Design review of a minibinder against a Brevundimonas IS200-like transposase domain protein

The target is a transposase IS200-like domain-containing protein from Brevundimonas, and the sequence used may be a single domain of it.

Target sequence: MIPLAVKTLEYRSSITELVEQLNPALAITLAFNRDTTPDCAARDLRHLHARLDRMTLGPGWAKRVDHRTKYVAVIEHVDTNLHIHLALSCAPQFVEQIASAVAGIWKDMIPAGSVVVKAITDAPGWGRYISKAITPHTSALLLLP

The starting design is a minibinder of 63 residues: MSEEQRRKLINLLVTQYMQARKFGFSPEEAIDMAYRVYQSYSGKFPVEPMTKEEVKKEIKKYL

Structure prediction before any mutation:
């Protein structure tokens, strides 16, 4: 039996590797500022993702699978104020468009919600930071598109 | 794929399943979430192809 600590370290390493390979441009923190559940939050993230892809790719966005934005996300603070920490990868020409639009889109979906957007200049560092929130005993959950 | 890579992948999938269950997702939803992790991982690293049913069977070995 592999010790829990070793399993946790390997899981965190795998998450860090996923973030590095994503080569994300933006770190986006989505706050609900109201009661919600992990299931509802996961659904709302998928809706946000679809709106971002429709904005950048147009009405045919769903068929352009290879061009869709990609992300690694973590749910945190489930019991207090649920947040989603999102590392997002997109074509370079869309980075500024997404960065300026995401807060408005989120506010339209979640009127009480708020957003923080930052450029990622150190993807390995961001990956290590977010992976520390994920342990078997934490209230953090990985979400992928 | 090396034996070490396979062990890391299985740990990743099982951990995702267990975390999803801890967060209140059904067994079926937790398998789907783990399969999404497999898809992301297999798109970046050379691993043997696995169907969703094969991922489910692998996870079940460790439950």
């Amino acid at each position: 039996m592999i010790p829990l600590a070793v399993k946790t370290l390997e899981y965190r390493s795998s998450i860090t590797e996923l973030v590095e390979q994503l080569n994300p441009a933006l770190a986006i923190t989505l706050a609900f500022n109201r009661d919600t559940t992990p299931d509802c939050a996961a659904r709302d993230l998928r809706h946000l993702h679809a709106r971002l892809d429709r904005m950048t790719l147009g009405p045919g966005w769903a068929k352009r699978v290879d061009h869709r934005t990609k992300y690694v996300a973590v749910i945190e603070h489930v019991d207090t104020n649920l947040h989603i920490h999102l590392a997002l990868s997109c074509a370079p020409q869309f980075v500024e468009q997404i960065a300026s639009a995401v807060a408005g889109i989120w506010k339209d979906m979640i009127p009480a919600g708020s957003v923080v957007v930052k450029a990622i200049t150190d993807a390995p560092g961001w990956g290590r930071y977010i992976s520390k929130a994920i342990t078997p005993h934490t209230s953090a959950l990985l979400l992928l598109p | 794929m090396s034996e070490e890579q396979r062990r890391k992948l299985i740990n990743l999938l099982v951990t995702q399943y267990m975390q999803a269950r801890k967060f209140g997702f059904s067994p079926e939803e937790a398998i789907d979430m783990a399969y999404r992790v497999y898809q992301s991982y297999s798109g970046k690293f050379p691993v043997e192809p696995m169907t969703k049913e094969e991922v489910k069977k692998e996870i079940k070995k460790y439950l």

The site takes in the target's N-terminal helix, from Leu4 to Leu22, a patch at Pro38 and Asp39, and the C-terminal stretch from Pro136 to Pro145. The binder meets it with its first two helices and adjoining loops. All structures and binding outcomes here come from computation, not measurement. Each mutant is compared with the parent, the best design up to that point, and replacements always refer to the binder.

Lys8Asn with Thr15Val appears, in the prediction, to compromise binding severely. In the parent, Lys8 forms a salt bridge with target Glu17, and Thr15 rests against target Tyr11. Asparagine cannot supply the charge, and valine removes a hydroxyl, but the mutant has no reliable pose and the blame cannot be divided. Neither replacement is kept.

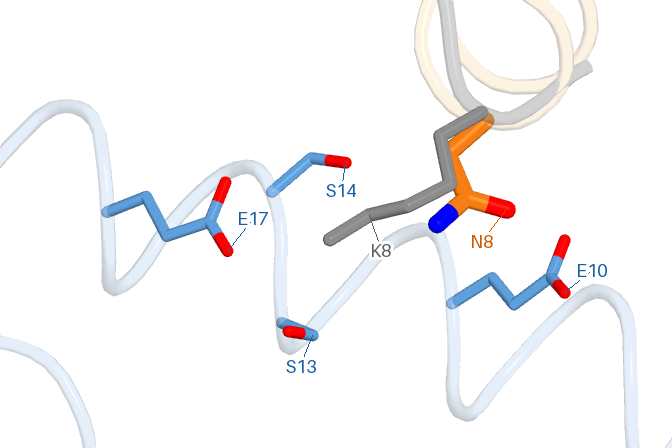
Lys8Asn laid onto the parent's pose near target Glu10, Ser14 and Glu17, with the old side chain gray, the new one orange and target residues blue. Each close-up shows one of several predicted models, with close polar atoms joined by dashes; the text follows the consensus of the predictions, so the two can differ.

Glu29Val with Ser40Asp raises predicted affinity substantially. Glu29 sits in the second helix close to target Asp39, and valine removes that like-charge pairing without making a steady contact of its own. Ser40 only grazes target Leu18 and Leu144, whereas Asp40 settles against Leu144. Binder Lys44 also gains packing and a backbone hydrogen bond with target Leu18. Relieved repulsion and better seating may both contribute, and the pair becomes part of the parent.

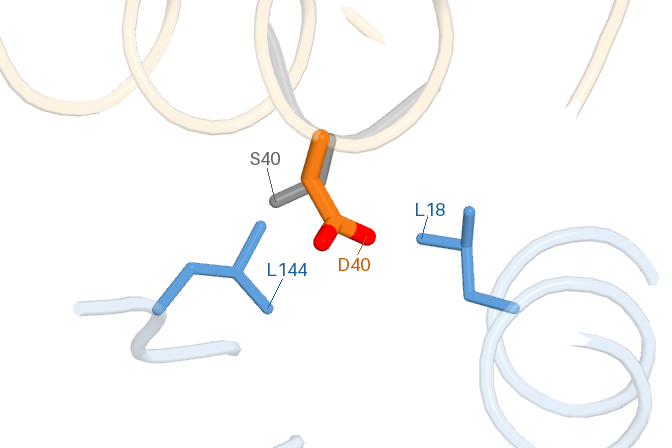
Ser40Asp beside target Leu18 and Leu144.

For Phe23Met, the computed result is a gain over the parent. At the end of the first helix, Phe23 lies among target Pro38, Ile75, Val78, Ser139, Ala140 and Leu141. Methionine keeps all but Val78, and binder Ala20 now meets target Leu141. A flexible hydrophobic chain may fit this pocket more easily than a rigid ring. Met23 is carried forward.

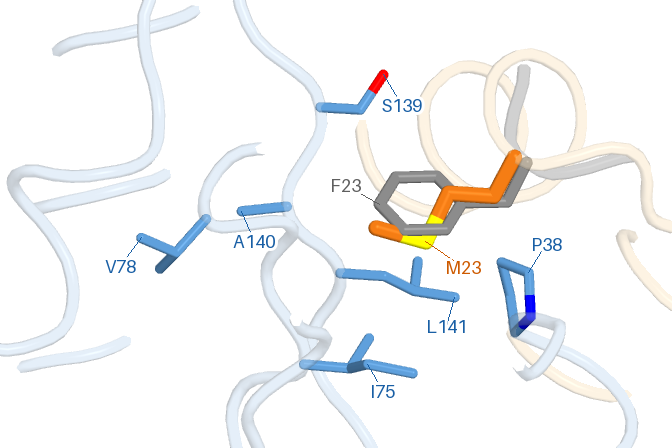
Phe23Met among target Pro38, Ile75, Val78, Ser139, Ala140 and Leu141.

Thr15Met is a gain for predicted binding. From the middle of the first helix, threonine reaches only target Tyr11, while methionine extends to Leu4, Lys7 and Thr8 as well. Covering more of the target's helix with a nonpolar chain is the likely benefit. Met15 joins the parent.

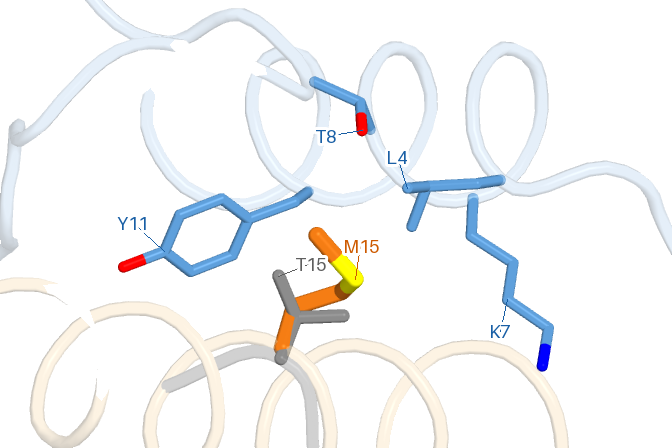
Thr15Met with target Leu4, Lys7, Thr8 and Tyr11.

With Ala20Pro, modelled affinity falls sharply. Ala20 lies within the first helix against target Leu141, and the mutant yields no dependable pose. Proline lacks the amide hydrogen that a helix needs, so it probably distorts a segment carrying much of the interface. Alanine stays.

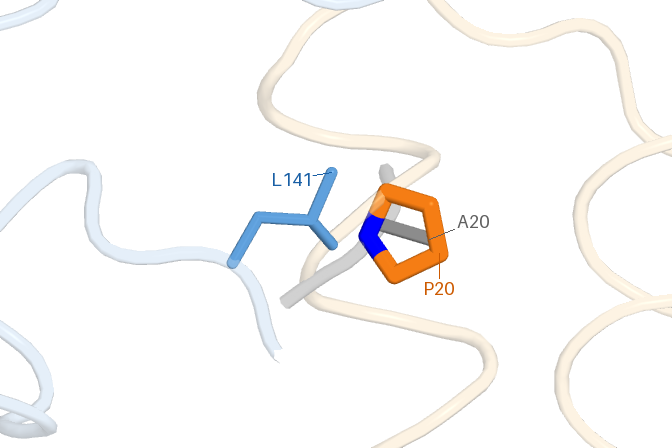
Ala20Pro next to target Leu141.

The calculation suggests that Val37Trp badly weakens binding. Val37, in the second helix, nestles against target Leu142 and Leu144. With tryptophan the binder cannot be placed with confidence, plausibly because the indole is too large for that space. The parent keeps valine.

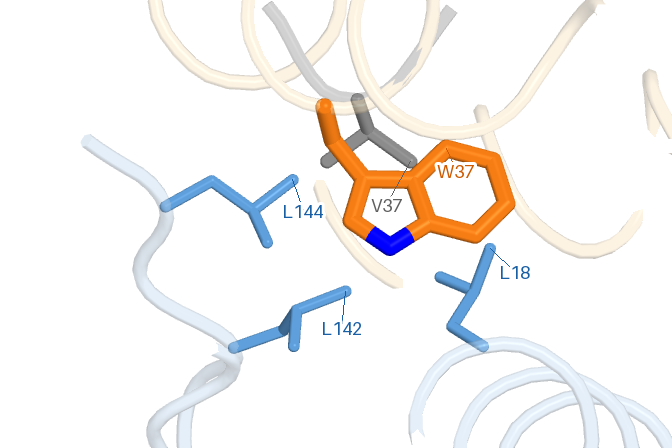
Val37Trp laid onto the parent's pose near target Leu18, Leu142 and Leu144.

Gln16Glu with Gln19Lys lowers expected affinity by a wide margin. Gln16 hydrogen bonds to target Tyr11 and the backbone of Leu142, against which it also packs. Gln19 touches target Tyr11 and bonds to the backbone of Ala140. No trustworthy pose emerges for the mutant. Charges may be poor substitutes for neutral amides in this partly hydrophobic setting, though either replacement could be responsible. Both are dropped.

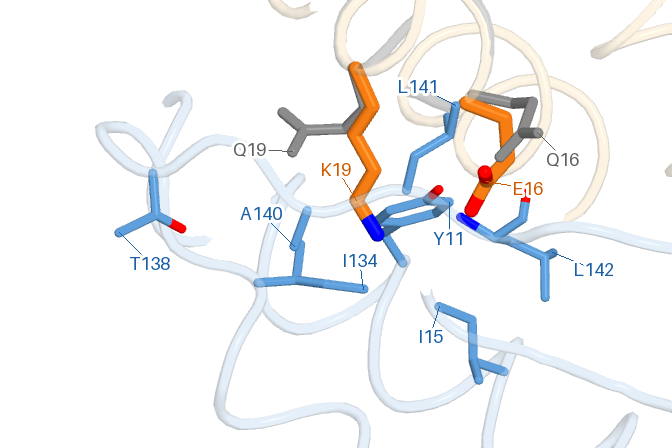
Gln16Glu and Gln19Lys laid onto the parent's pose near target Tyr11, Ala140, Leu141 and Leu142.

For Asp40Trp, the prediction is a large loss relative to the parent. Aspartate contacts target Leu144, and tryptophan adds Leu22, Val72 and Pro145. However, binder Tyr41 and Lys44 both lose hold of target Leu18. The bulky ring seems to win its own contacts at its neighbours' expense, and Asp40 is retained.

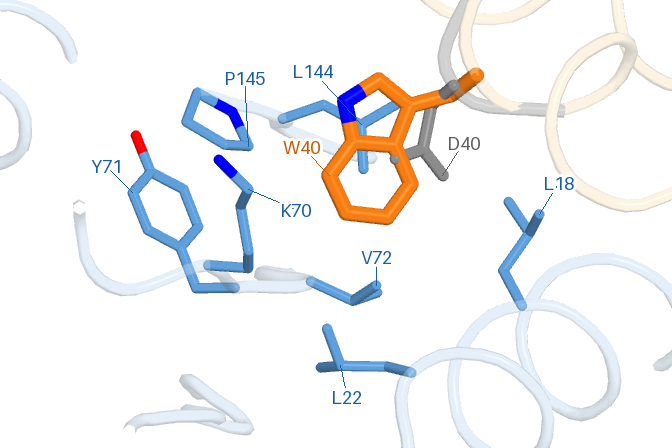
Asp40Trp among target Leu18, Leu22, Val72, Leu144 and Pro145.

Phe45Lys is a loss for computed binding. From the loop after the second helix, Phe45 lies against target Glu17 and Gln21. Lysine hardly reaches either and forms no salt bridge with the glutamate. Binder Val37 also loses target Leu142, while Tyr41 and the Lys44 hydrogen bond part from target Leu18. The ring may steady this end of the interface, and it stays.

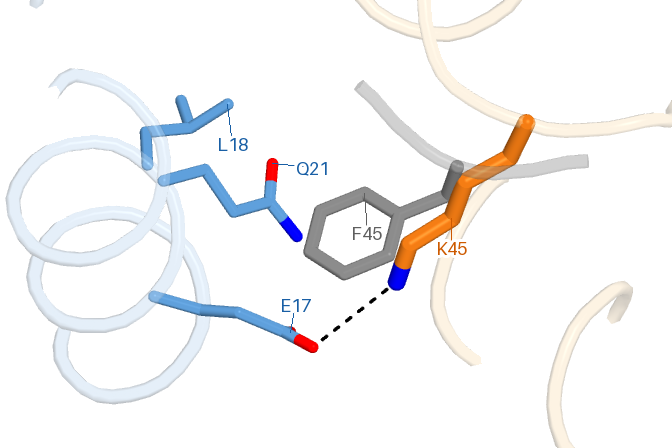
Phe45Lys near target Glu17, Leu18 and Gln21.

With Leu12Thr, predicted affinity drops steeply. Leu12, in the first helix, sits against target Tyr11 and Ser14. Threonine touches both and adds a hydrogen bond to Ser14, and other polar contacts appear with target Glu10 and Glu17. Meanwhile binder Asn11 loses its bond to the backbone of target Lys7, and binder Gln19 leaves target Tyr11. The new bonds apparently cannot replace leucine's hydrophobic bulk, so the parent stands.

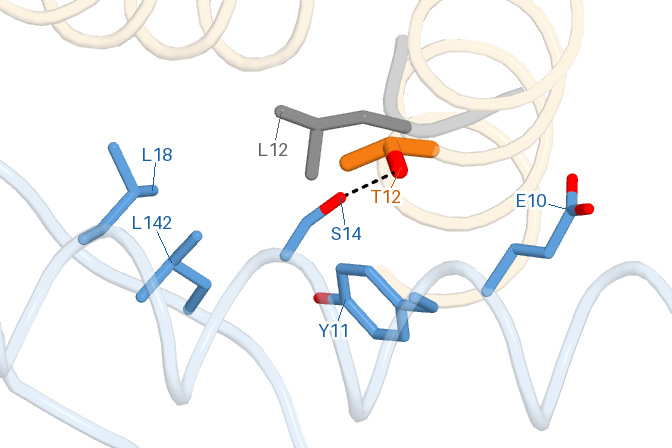
Leu12Thr with target Tyr11, Ser14, Leu18 and Leu142.

In the model, Tyr41Arg appears to weaken binding. Tyr41 leans from the second helix onto target Leu18. Arginine preserves that contact and hydrogen bonds to target Gln21, but binder Lys44 comes off Leu18 and binder Val37 off target Leu142. An aromatic ring probably supports the surrounding packing better, and tyrosine is kept.

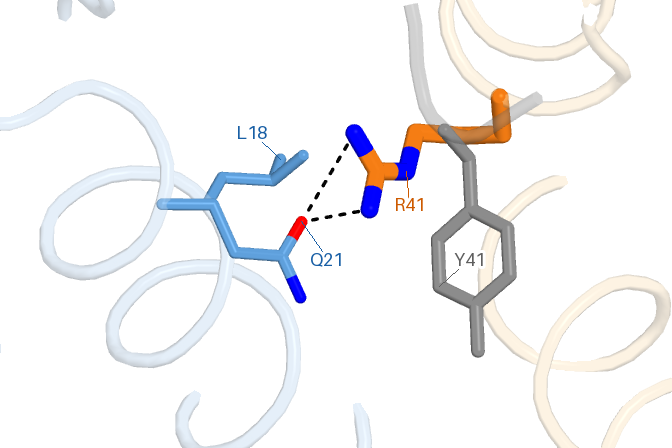
Tyr41Arg beside target Leu18 and Gln21.

Leu12Asn with Met23Val lowers computed affinity greatly. Asn12 trades leucine's packing on target Tyr11 and Ser14 for a hydrogen bond to Ser14. Val23 still touches target Pro38, Ser139 and Ala140 but falls short of Ile75 and Leu141, and binder Val37 loses both its leucine partners. Each replacement removes hydrophobic surface, although their effects cannot be separated. Neither is adopted.

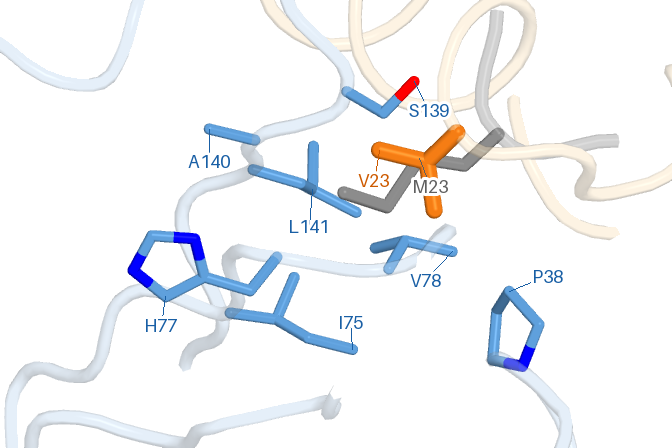
Met23Val among target Pro38, Ile75, Ser139, Ala140 and Leu141.

For Arg7His with Asn11Trp, the modelled outcome is far below the parent. Early in the first helix, histidine gives up arginine's salt bridge to target Glu10. Trp11 packs against target Ile2 and Lys7 but lacks asparagine's hydrogen bond to the Lys7 backbone. Binder Lys8 pairs with target Glu17, yet contacts with target Thr8 and Leu18 are lost. The missing polar links may explain the result, with neither replacement isolated. The parent is unchanged.

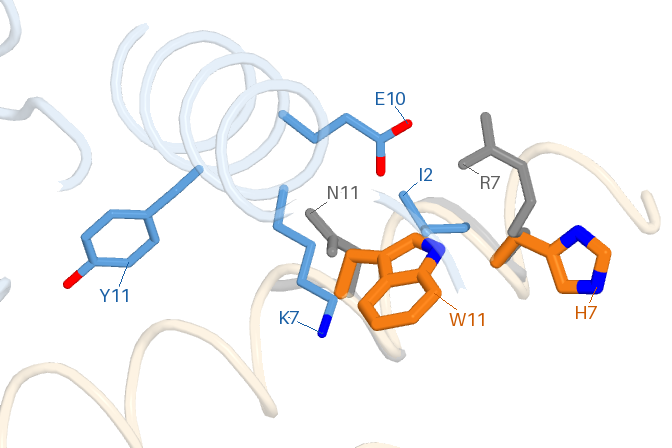
Arg7His and Asn11Trp near target Ile2, Lys7, Glu10 and Tyr11.

Phe25Lys is a heavy loss for predicted binding. In the loop between the helices, Phe25 covers target Pro38, Asp39 and Leu141. Lysine could in principle pair with the aspartate, but the mutant finds no credible pose. The patch seems to need the ring's nonpolar face, and Phe25 remains.

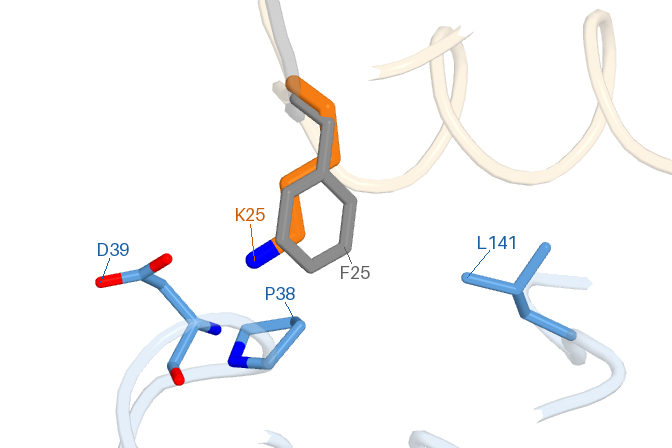
Phe25Lys laid onto the parent's pose near target Pro38, Asp39 and Leu141.

With Met15Phe, expected affinity falls a long way. Phenylalanine retains methionine's contacts with target Lys7, Thr8 and Tyr11 but misses Leu4, while binder Lys8 gains a salt bridge to target Glu17. So small a change in contacts does not fully explain the loss, though the rigid ring may fit poorly. Methionine is kept.

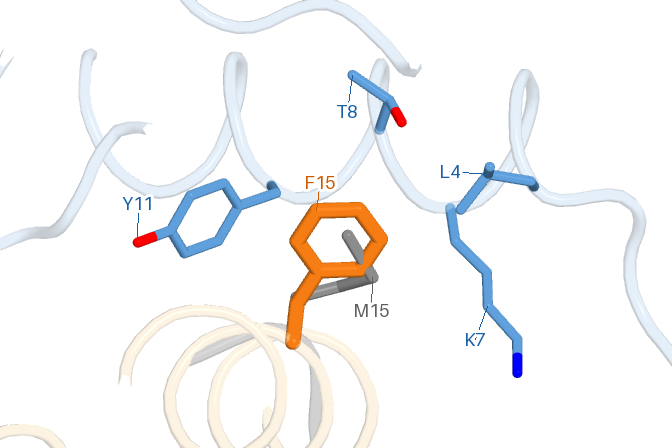
Met15Phe with target Leu4, Lys7, Thr8 and Tyr11.

Going by the prediction, Met15Val strongly compromises binding. Valine loses target Leu4, Lys7 and Thr8, reaching only Tyr11, as threonine does. Binder Gln16 and Gln19 also lose their links to Tyr11, and binder Ala20 leaves target Leu141. New contacts elsewhere do not compensate. Taken together, the variants suggest that this position needs both length and flexibility, and Met15 stays.

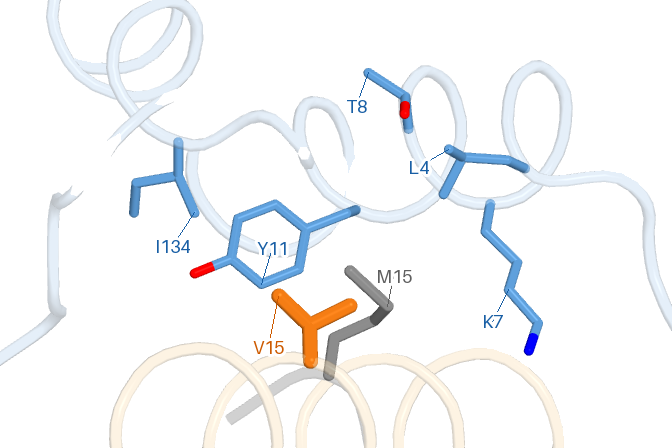
Met15Val with target Leu4, Lys7, Thr8 and Tyr11.

Val37Asn cuts modelled affinity drastically. A polar amide replaces the hydrophobic chain lying against target Leu142 and Leu144, and no convincing pose results. Alongside the tryptophan mutant, this suggests that the position is selective for both size and nonpolar character. Valine is retained.

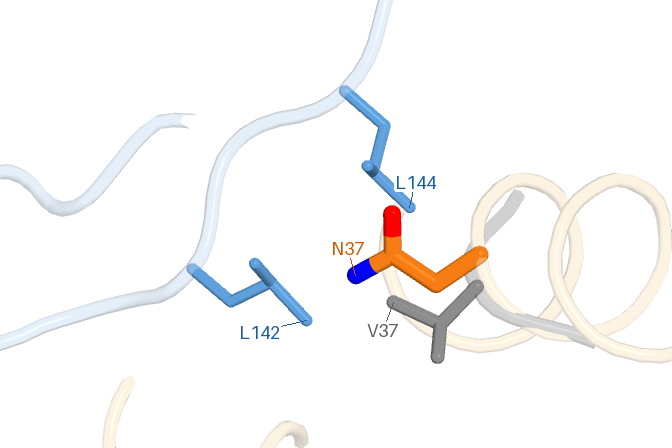
Val37Asn laid onto the parent's pose near target Leu142 and Leu144.

For Lys22Arg with Asp40Ser, the computed result is a major loss against the parent. Arg22, late in the first helix, keeps lysine's hydrogen bond to the backbone of target Pro136 and adds one to that of Thr138. Ser40 scarcely contacts target Leu144, and binder Tyr41 and Lys44 lose target Leu18. This largely mirrors the changes seen when Asp40 arrives, which points to the serine, although arginine is never tested alone. Both are discarded.

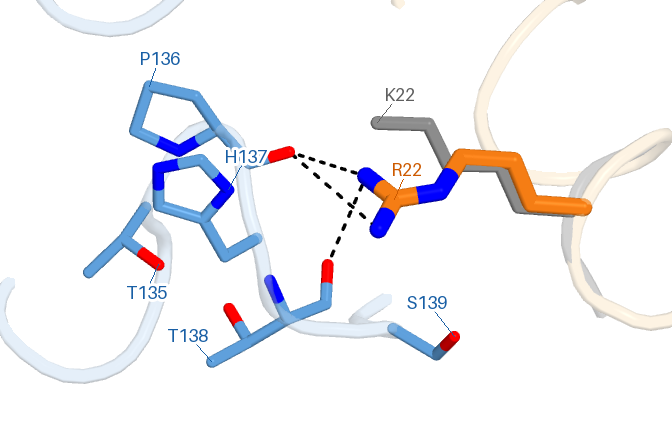
Lys22Arg near target Pro136, His137, Thr138 and Ser139.

The best design carries Thr15Met, Phe23Met, Glu29Val and Ser40Asp. It has a confidently modelled interface and is predicted to bind far better than the start.

Final sequence: MSEEQRRKLINLLVMQYMQARKMGFSPEVAIDMAYRVYQDYSGKFPVEPMTKEEVKKEIKKYL

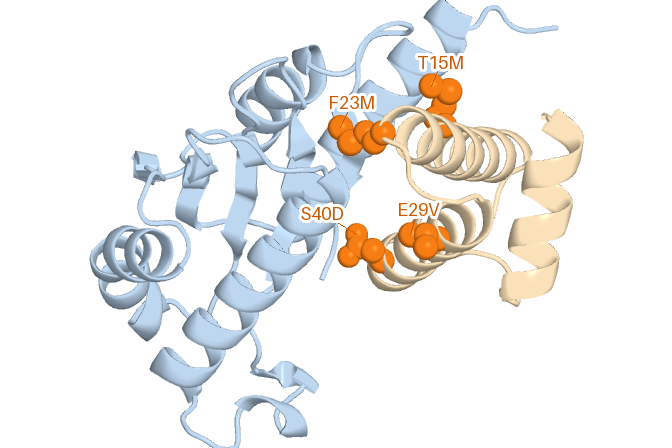
The final complex, with the target pale blue, the binder pale orange and the side chains that differ from the start as orange spheres.

The predictions favor a hydrophobic interface with closely fitted side chains. On the binder, that means Leu12 and a long, flexible Met15 against the target's N-terminal helix, Met23 and Phe25 around target Pro38 and Leu141, and a compact Val37 against target Leu142 and Leu144. Aromatic Tyr41 and Phe45 suit the surface around target Leu18 and Gln21, which binder Lys44 also holds in the better designs with Asp40.

With less certainty, because they change only in pairs, the predictions favor neutral amides at binder positions 11, 16 and 19 for bonding to the target backbone, Arg7 opposite target Glu10, and no acid at position 29 near target Asp39. They disfavor proline at binder position 20, bulky rings at 15, 37 and 40, and trading hydrophobic packing for a hydrogen bond or a charge.